The target is a Knr4/Smi1-like domain-containing protein, and the sequence here may be a single domain of it.

Target sequence: MNNLNINNIQKHYSIVFPHEYLEFQRKTDGQAFDMIENGEVIDWEIRFSALDDQFIANNINLVDDVNPDPSRIIPFAWSVSSGNNYLLDYRKNSESPAVLVMDHEEAMVREDAESESETPEEAQQLLEENVREIADNFNAFIACLKTRPSDPVE

The binder is a helical miniprotein of 68 residues.

Starting sequence: MSKKEKKRRERRRRIYLGFAMFRFGELWKAGKVSEAEYERAKEIYNSNGKDDEDAEELLKFFEKIFFN

A model of the two together, with the target as the first chain:
Amino acid sequence: MNNLNINNIQKHYSIVFPHEYLEFQRKTDGQAFDMIENGEVIDWEIRFSALDDQFIANNINLVDDVNPDPSRIIPFAWSVSSGNNYLLDYRKNSESPAVLVMDHEEAMVREDAESESETPEEAQQLLEENVREIADNFNAFIACLKTRPSDPVE
Amino acid sequence: MSKKEKKRRERRRRIYLGFAMFRFGELWKAGKVSEAEYERAKEIYNSNGKDDEDAEELLKFFEKIFFN
């Protein structure tokens, strides 16, 4: 984990990553997780986006077209299996972002939302349906995660 | 299928397959996917995203890997 890359990402988005997010990334580098709700696995093989020089470009190329507010909602993790994105939402509290989930496979692309709408407000409402808040903050999000066992080396 | 519907399907296909291909590449870097599997996925993805049959072939390939 490179402090220069972290600083560049934070400058690009005009944000400060939660300290707990950075510590979790450092402590669990390379690990994958399952999400547990009511004793059941509801999402599989969640991996955290690397805090490297591709972080911004990957978000732009892969998520921004379905992201309701790419300047304030920052993708930070994804599921290998489901393709869900997990995002930090800085819109309500810039010091303690909420965590959203996006079903990327079912998400409406911005251009389609605009073409199906008569006003910008309608298009924005369609894009907001791409995401759902699942935690008030990062610590609440990771409380739902369980580390996956490492796969055998073949 | 109307022209508008074809463009919508093409955009969805491109976006979805792009993210699926990204996820596959990350699995390859992590040693979870063989070089042969990764090269095959790239070949299908690069050969053409112009029609739905190529996209369906790639999706079936990804499903085999993502959900095993």

The site on the target combines a nonpolar patch around L62, W78 and V80 with acidic residues that include D65, E105, E111, D112 and D151. The binder starts with its first helix lying across this surface. Every structure and every effect on binding described here is predicted by computation, not measured. Edits always name binder residues, and each variant is made from and compared with the parent, the best design so far.

## Variant 1

What do Y16F and R23H do together? In the first helix, Y16 rests on the target's E105, while R23 lies against target W78, V80 and G83 and hydrogen-bonds to the V80 backbone.

Predicted binding is greatly reduced, and no reliable pose emerges. Losing the tyrosine hydroxyl or arginine's reach could matter, but the two cannot be separated.

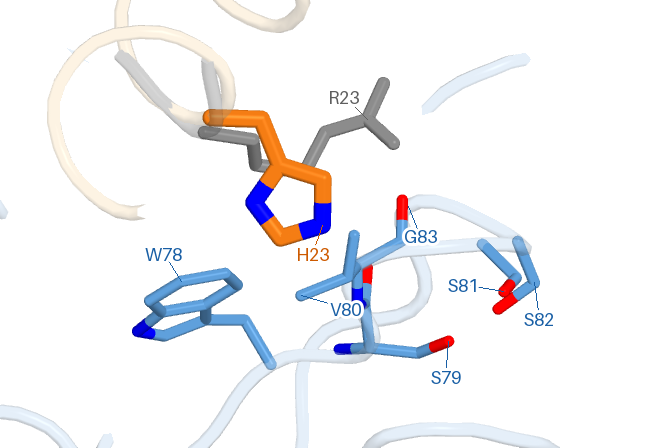
R23H laid onto the parent's pose near target W78, V80 and G83, with the old side chain gray, the new one orange and target residues blue. Each close-up shows one of several predicted models, with close polar atoms joined by dashes; a bond that most other predictions lack is treated as absent in the text.

## Variant 2

How does the first helix take R11K, I15T and F19V? R11 forms salt bridges with target E111 and D112, I15 touches target D65, and F19 sits among target L62, W78, G83 and H104.

This variant is expected to be a far weaker binder and has no dependable placement. All three side chains shrink, so they may cover too little of the site.

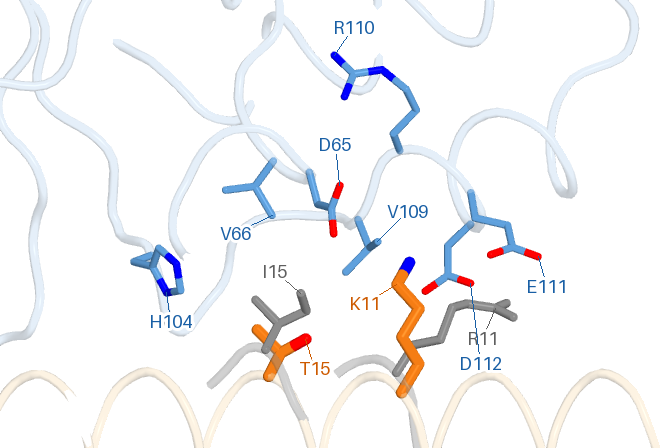
R11K and I15T laid onto the parent's pose near target D65, E111 and D112.

## Variant 3

What if I15V accompanies R23H? I15 meets the target's D65, and R23 reaches over target W78 to the backbone of V80.

Predicted binding is again sharply reduced, with no trustworthy pose. The histidine shared with variant 1 is a suspect, though it has not been tried alone.

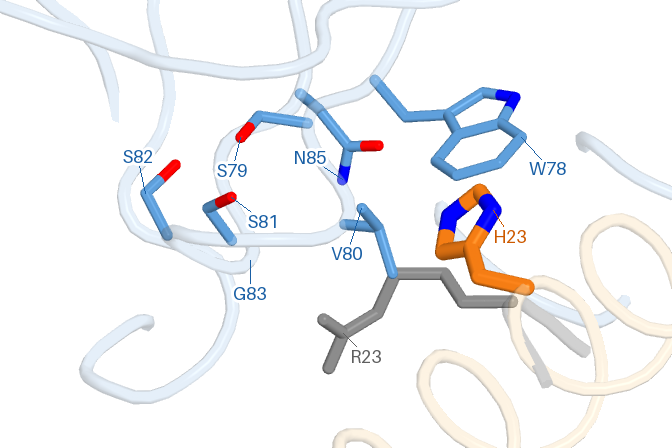
R23H beside target W78, V80 and G83.

## Variant 4

What follows from Y16W, A30V and K32R? Y16 lies on target E105, and A30 grazes target R47. K32, in the loop after the first helix, pairs with target D151 but sits near the like charge of R47.

Predicted binding is improved, and all three edits pass into the new parent. W16 stays on E105 and V30 still only grazes R47. R32 remains near R47 but now pairs with target E45, and binder K4 gains a hydrogen bond to the target's S115 backbone. The broader ring or the new salt bridge may be responsible.

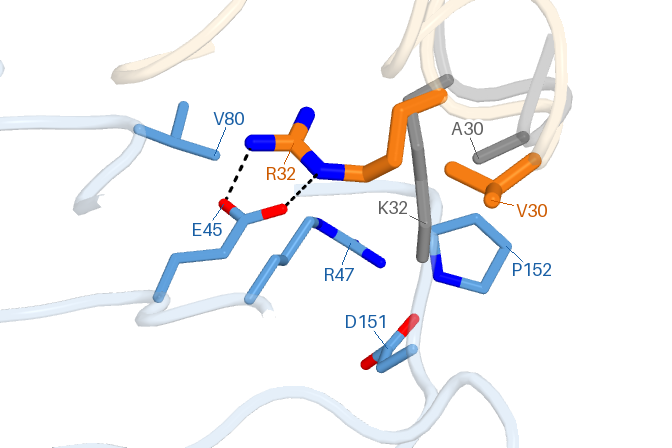
K32R and A30V near target E45, R47 and D151.

## Variant 5

How do two leucines, R12L and F22L, fare? R12 hydrogen-bonds to the target's E105 backbone and touches E106, while F22 covers target N58, L62 and W78.

A much weaker binder is expected, and its position is uncertain. Leucine offers neither arginine's charge beside acidic residues nor phenylalanine's flat face against tryptophan, and either loss could count.

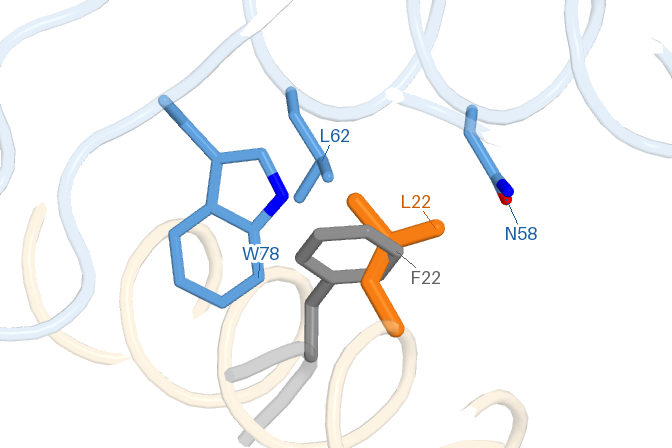
F22L with target N58, L62 and W78.

## Variant 6

What comes of W16F, F22N and R23H? W16 contacts target E105, F22 and R23 both lean on target W78, and R23 also bonds to the target's V80 backbone.

Predicted binding is heavily reduced, leaving no credible pose. Small, polar asparagine is probably a poor cover for the nonpolar patch, although the other edits may contribute.

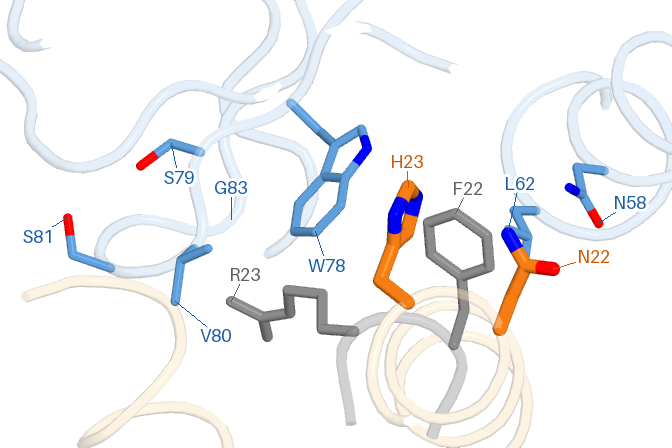
R23H and F22N laid onto the parent's pose near target L62, W78 and V80.

## Variant 7

What is the effect of R8H with F19K? R8 lies against target D112, and F19 fills the space among target L62, W78, G83 and H104.

The variant is expected to be a far weaker binder, and the pose shifts. H8 keeps D112 and bonds to target S115. K19 retains L62 and forms a salt bridge with target D65, while binder F22 leaves W78. The charge seems to draw the helix toward a polar partner at the expense of nonpolar packing.

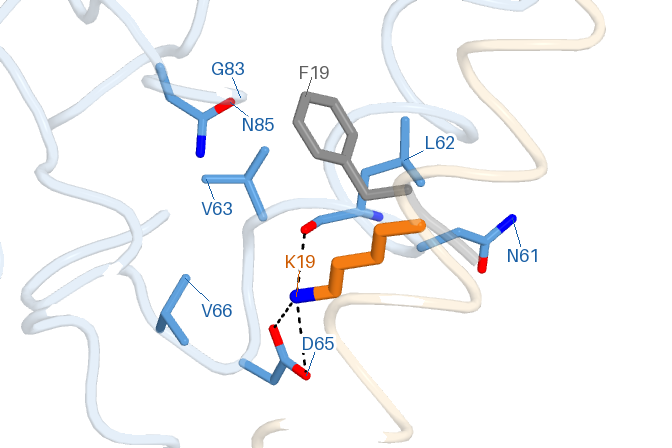
F19K near target L62, D65 and N85.

## Variant 8

Where do F22I, R32K and A55R lead? F22 rests on target N58, L62 and W78, and R32 pairs with target E45. A55, in the third helix, has no lasting target contact.

Predicted binding is greatly reduced, and no pose is convincing. Branched isoleucine may fit poorly where the ring lay, but undoing K32R or adding a distant charge could also matter.

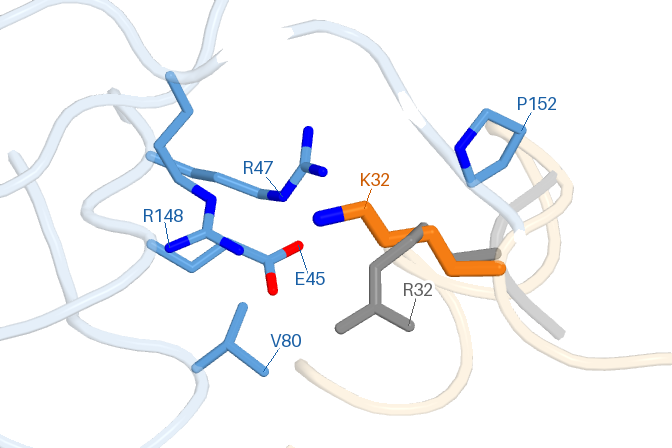
R32K laid onto the parent's pose near target E45 and R47.

## Variant 9

What happens with K4R, F19V and F22L? K4 bonds to the target's S115 backbone and pairs with E116. F19 and F22, a helical turn apart, share target L62 and W78.

A far weaker binder is expected, with no settled placement. K4R preserves the charge, so removing both rings from the nonpolar patch is the likelier cause.

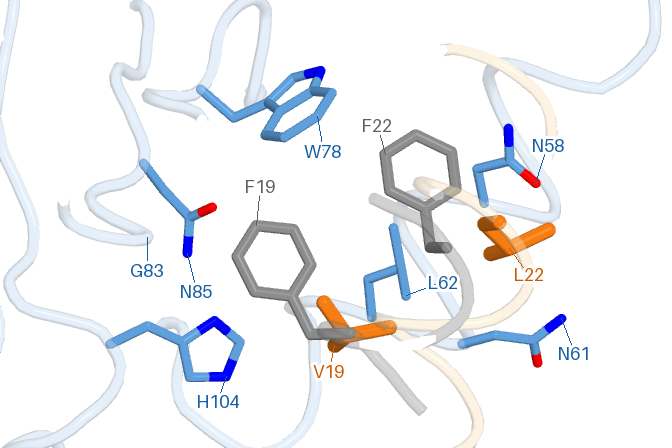
F19V and F22L near target L62, W78 and H104.

## Variant 10

What do E37N and F62R bring? E37, in the second helix, has no steady partner on the target, and the binder's F62, in the third, touches target V80.

This variant is expected to be a stronger binder, and both edits are carried forward. N37 lies against the target's terminal E154 and bonds to its backbone, while R62 bonds to the backbones of target V80 and S81. Binder L27 also gains target W78, though F19 trades target L62 for N85. The new hydrogen bonds probably help, as may removing a negative charge near the acidic tail.

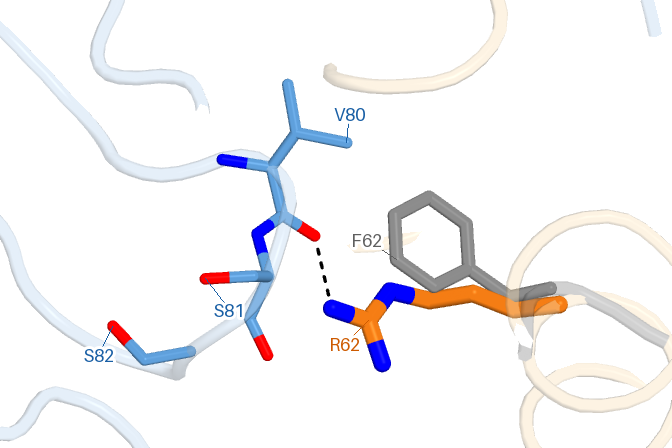
F62R beside target V80, S81 and S82.

## Variant 11

How do R8Q and R11Y compare with the arginines? R8 contacts target D112, while R11 lies on target V109 and E111 and forms salt bridges with E111 and D112.

Predicted binding is reduced, and the parent stays. Q8 hydrogen-bonds to D112, and Y11 keeps V109 and bonds to target D65. Neutral hydrogen bonds apparently do not replace positive charge facing this acidic stretch.

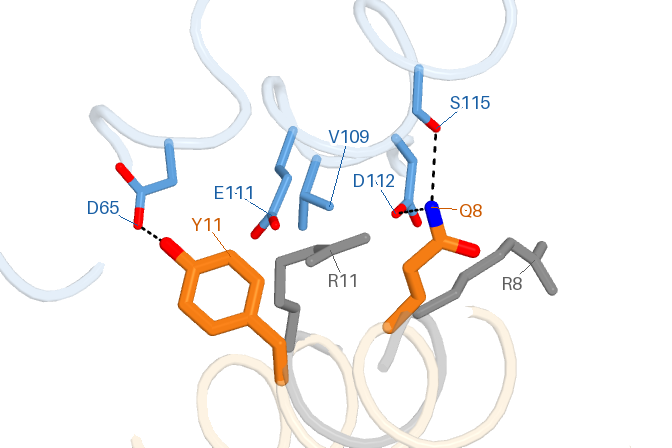
R11Y and R8Q near target D65, V109 and D112.

## Variant 12

What results from pairing F19I with R23H? F19 now touches target W78, N85 and H104, and R23 lies on W78 while bonding to the backbones of target S79 and S82.

Predicted binding is improved, and both edits join the parent. I19 sits against target L62 and H104, H23 keeps W78 without the backbone bonds, and binder W16 gains target G83.

Histidine appeared in three earlier variants with much poorer predictions, so its value seems to depend on context. Isoleucine may let the helix settle differently, or binder R62 may now supply the backbone bonding in that region.

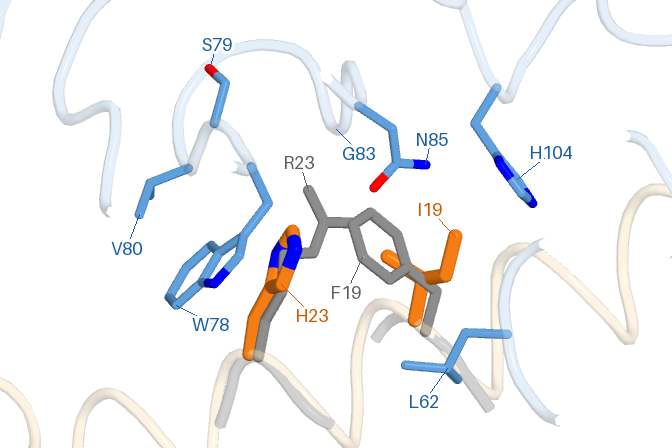
F19I and R23H near target L62, W78 and H104.

## Variant 13

What about I15W with F22E? I15 only brushes target L62, D65, V66 and V109, whereas F22 sits against target N58, L62 and W78.

The variant is expected to be a much weaker binder and cannot be placed reliably. Tryptophan may crowd the interface, and glutamate would put a charge on a nonpolar patch of an already acidic target.

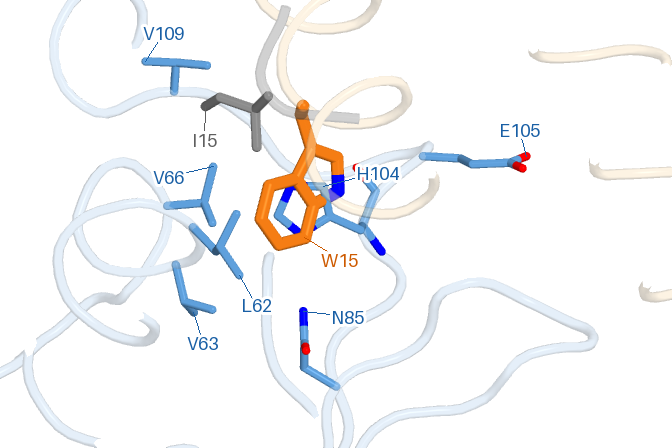
I15W laid onto the parent's pose near target L62, V66 and V109.

## Variant 14

How does the design respond to R12A and F22L? R12 now only skims the target's H104 to A107 and V109, and F22 still spans target N58, L62 and W78.

Predicted binding is sharply reduced, and the binder moves. A12 has no steady contact, L22 keeps only W78, and binder R11 switches from target E111 to D65. The ring may have held the helix in register, though the lost charge is also a candidate.

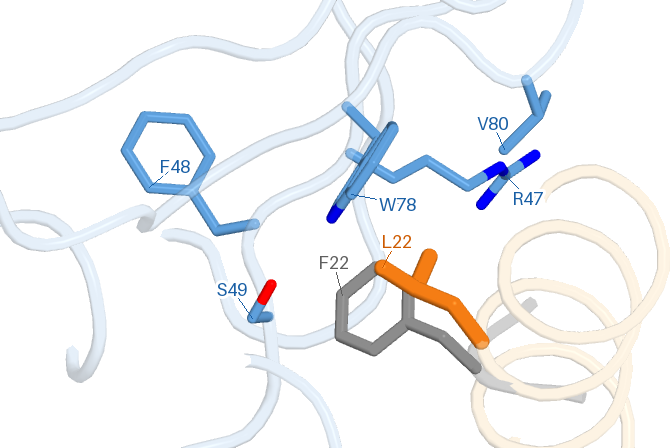
F22L near target R47, W78 and V80, with the parent laid onto the new pose.

## Variant 15

What do R12N, L27F and F67Y change? R12 lightly touches the target around E105, L27 lies on target R47, W78 and V80, and F67, in the third helix, meets target W44 and S81.

A far weaker binder is expected. N12 grazes target A107 and V109, and F27 keeps the same partners. Y67 leaves W44 and bonds to the V80 and S81 backbones, while binder R32 stops packing against target E45 and D151. The added bulk may displace the loop, or R12's charge may be missed.

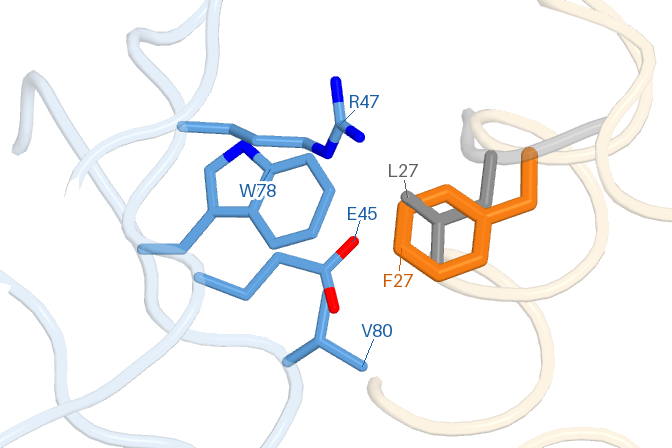
L27F among target R47, W78 and V80.

## Variant 16

What is the result of R12S and L27I? R12 sits loosely beside target E105 and E106, and L27 reaches target R47, W78 and V80.

Predicted binding is greatly reduced. S12 brushes target A107 and V109, I27 loses R47, and binder F67 loses target W44. These modest changes hardly explain the drop. Every replacement of R12 has removed a positive charge, so longer-range attraction may matter.

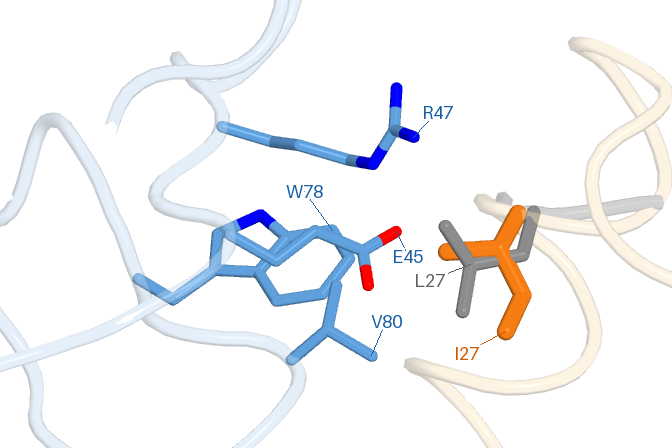
L27I near target R47, W78 and V80.

## Variant 17

How do F22M and N37D play out? F22 covers target N58, L62 and W78, and N37 holds the target's E154 by packing and a backbone hydrogen bond.

This variant is expected to be a much weaker binder. M22 keeps N58 and L62 but loses W78, and D37 loses its hold on the tail. Methionine lacks the aromatic face, and aspartate is probably repelled by E154.

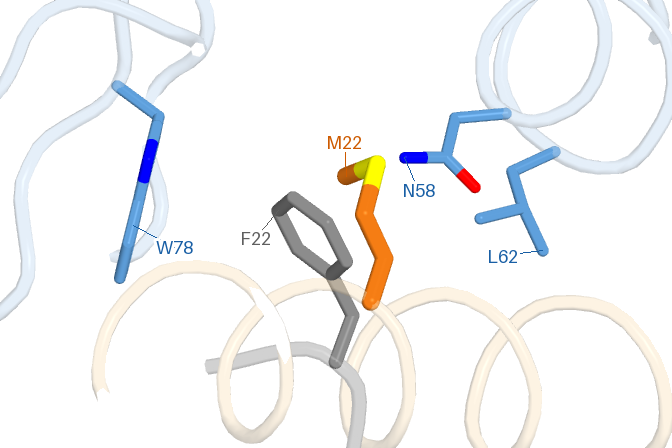
F22M with target N58, L62 and W78.

## Variant 18

What happens with W16Y and H23R, which restore two starting residues? W16 lies on target G83 and E105, and H23 on target W78.

Predicted binding is heavily reduced. Y16 bonds to E105 but loses G83, and R23 keeps W78 while bonding to target N85 and the G83 backbone. Binder F22 comes off W78, and binder R11 loses packing on target V109 and D112. The extra hydrogen bonds seem not to repay the lost packing.

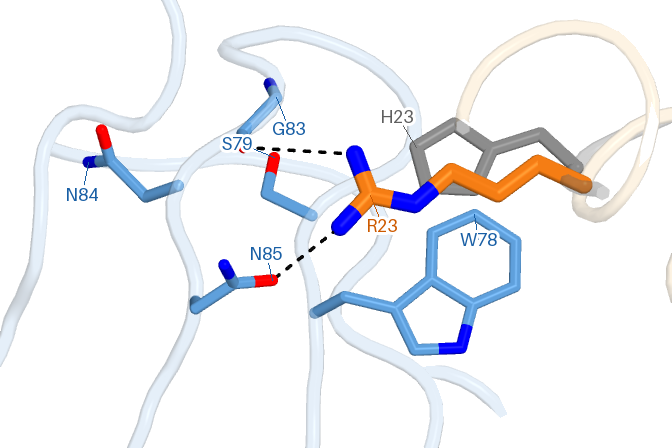
H23R near target W78, G83 and N85.

## What the predictions favor

The best design is variant 12, which carries Y16W, F19I, R23H, A30V, K32R, E37N and F62R. Its interface is modelled with confidence, and it is expected to be a far stronger binder than the start.

Final sequence: MSKKEKKRRERRRRIWLGIAMFHFGELWKVGRVSEANYERAKEIYNSNGKDDEDAEELLKFREKIFFN

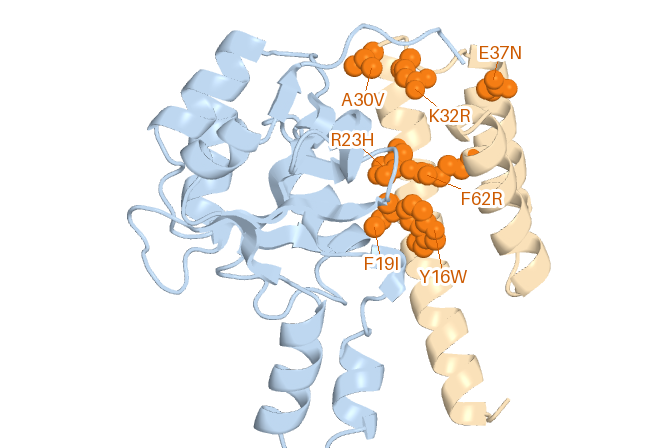
The final complex, with the target pale blue, the binder pale orange and the side chains that differ from the start as orange spheres.

Edits always came in groups, so each preference is an inference. At the centre, the predictions favor close packing by binder F22 on target L62 and W78, flanked by nonpolar I19 and L27. Every variant replacing F22 fared much worse. Binder W16 suits the target's G83 and E105, and H23 suits W78, though it succeeded only alongside I19 in a later parent.

Around that centre, the predictions favor binder arginines at 8, 11 and 12 facing the target's acidic stretch from E105 to E116, and at 32 facing target E45 and D151. Hydrogen-bond donors at binder 37 and 62 suit the target backbone at E154 and V80, while binder F67 covers target W44.

The changes to avoid are charge at binder 19 or 22, an acid at 37, loss of the first helix's arginines at 8, 11 and 12, and new hydrogen bonds that come at the cost of packing on the target's W78.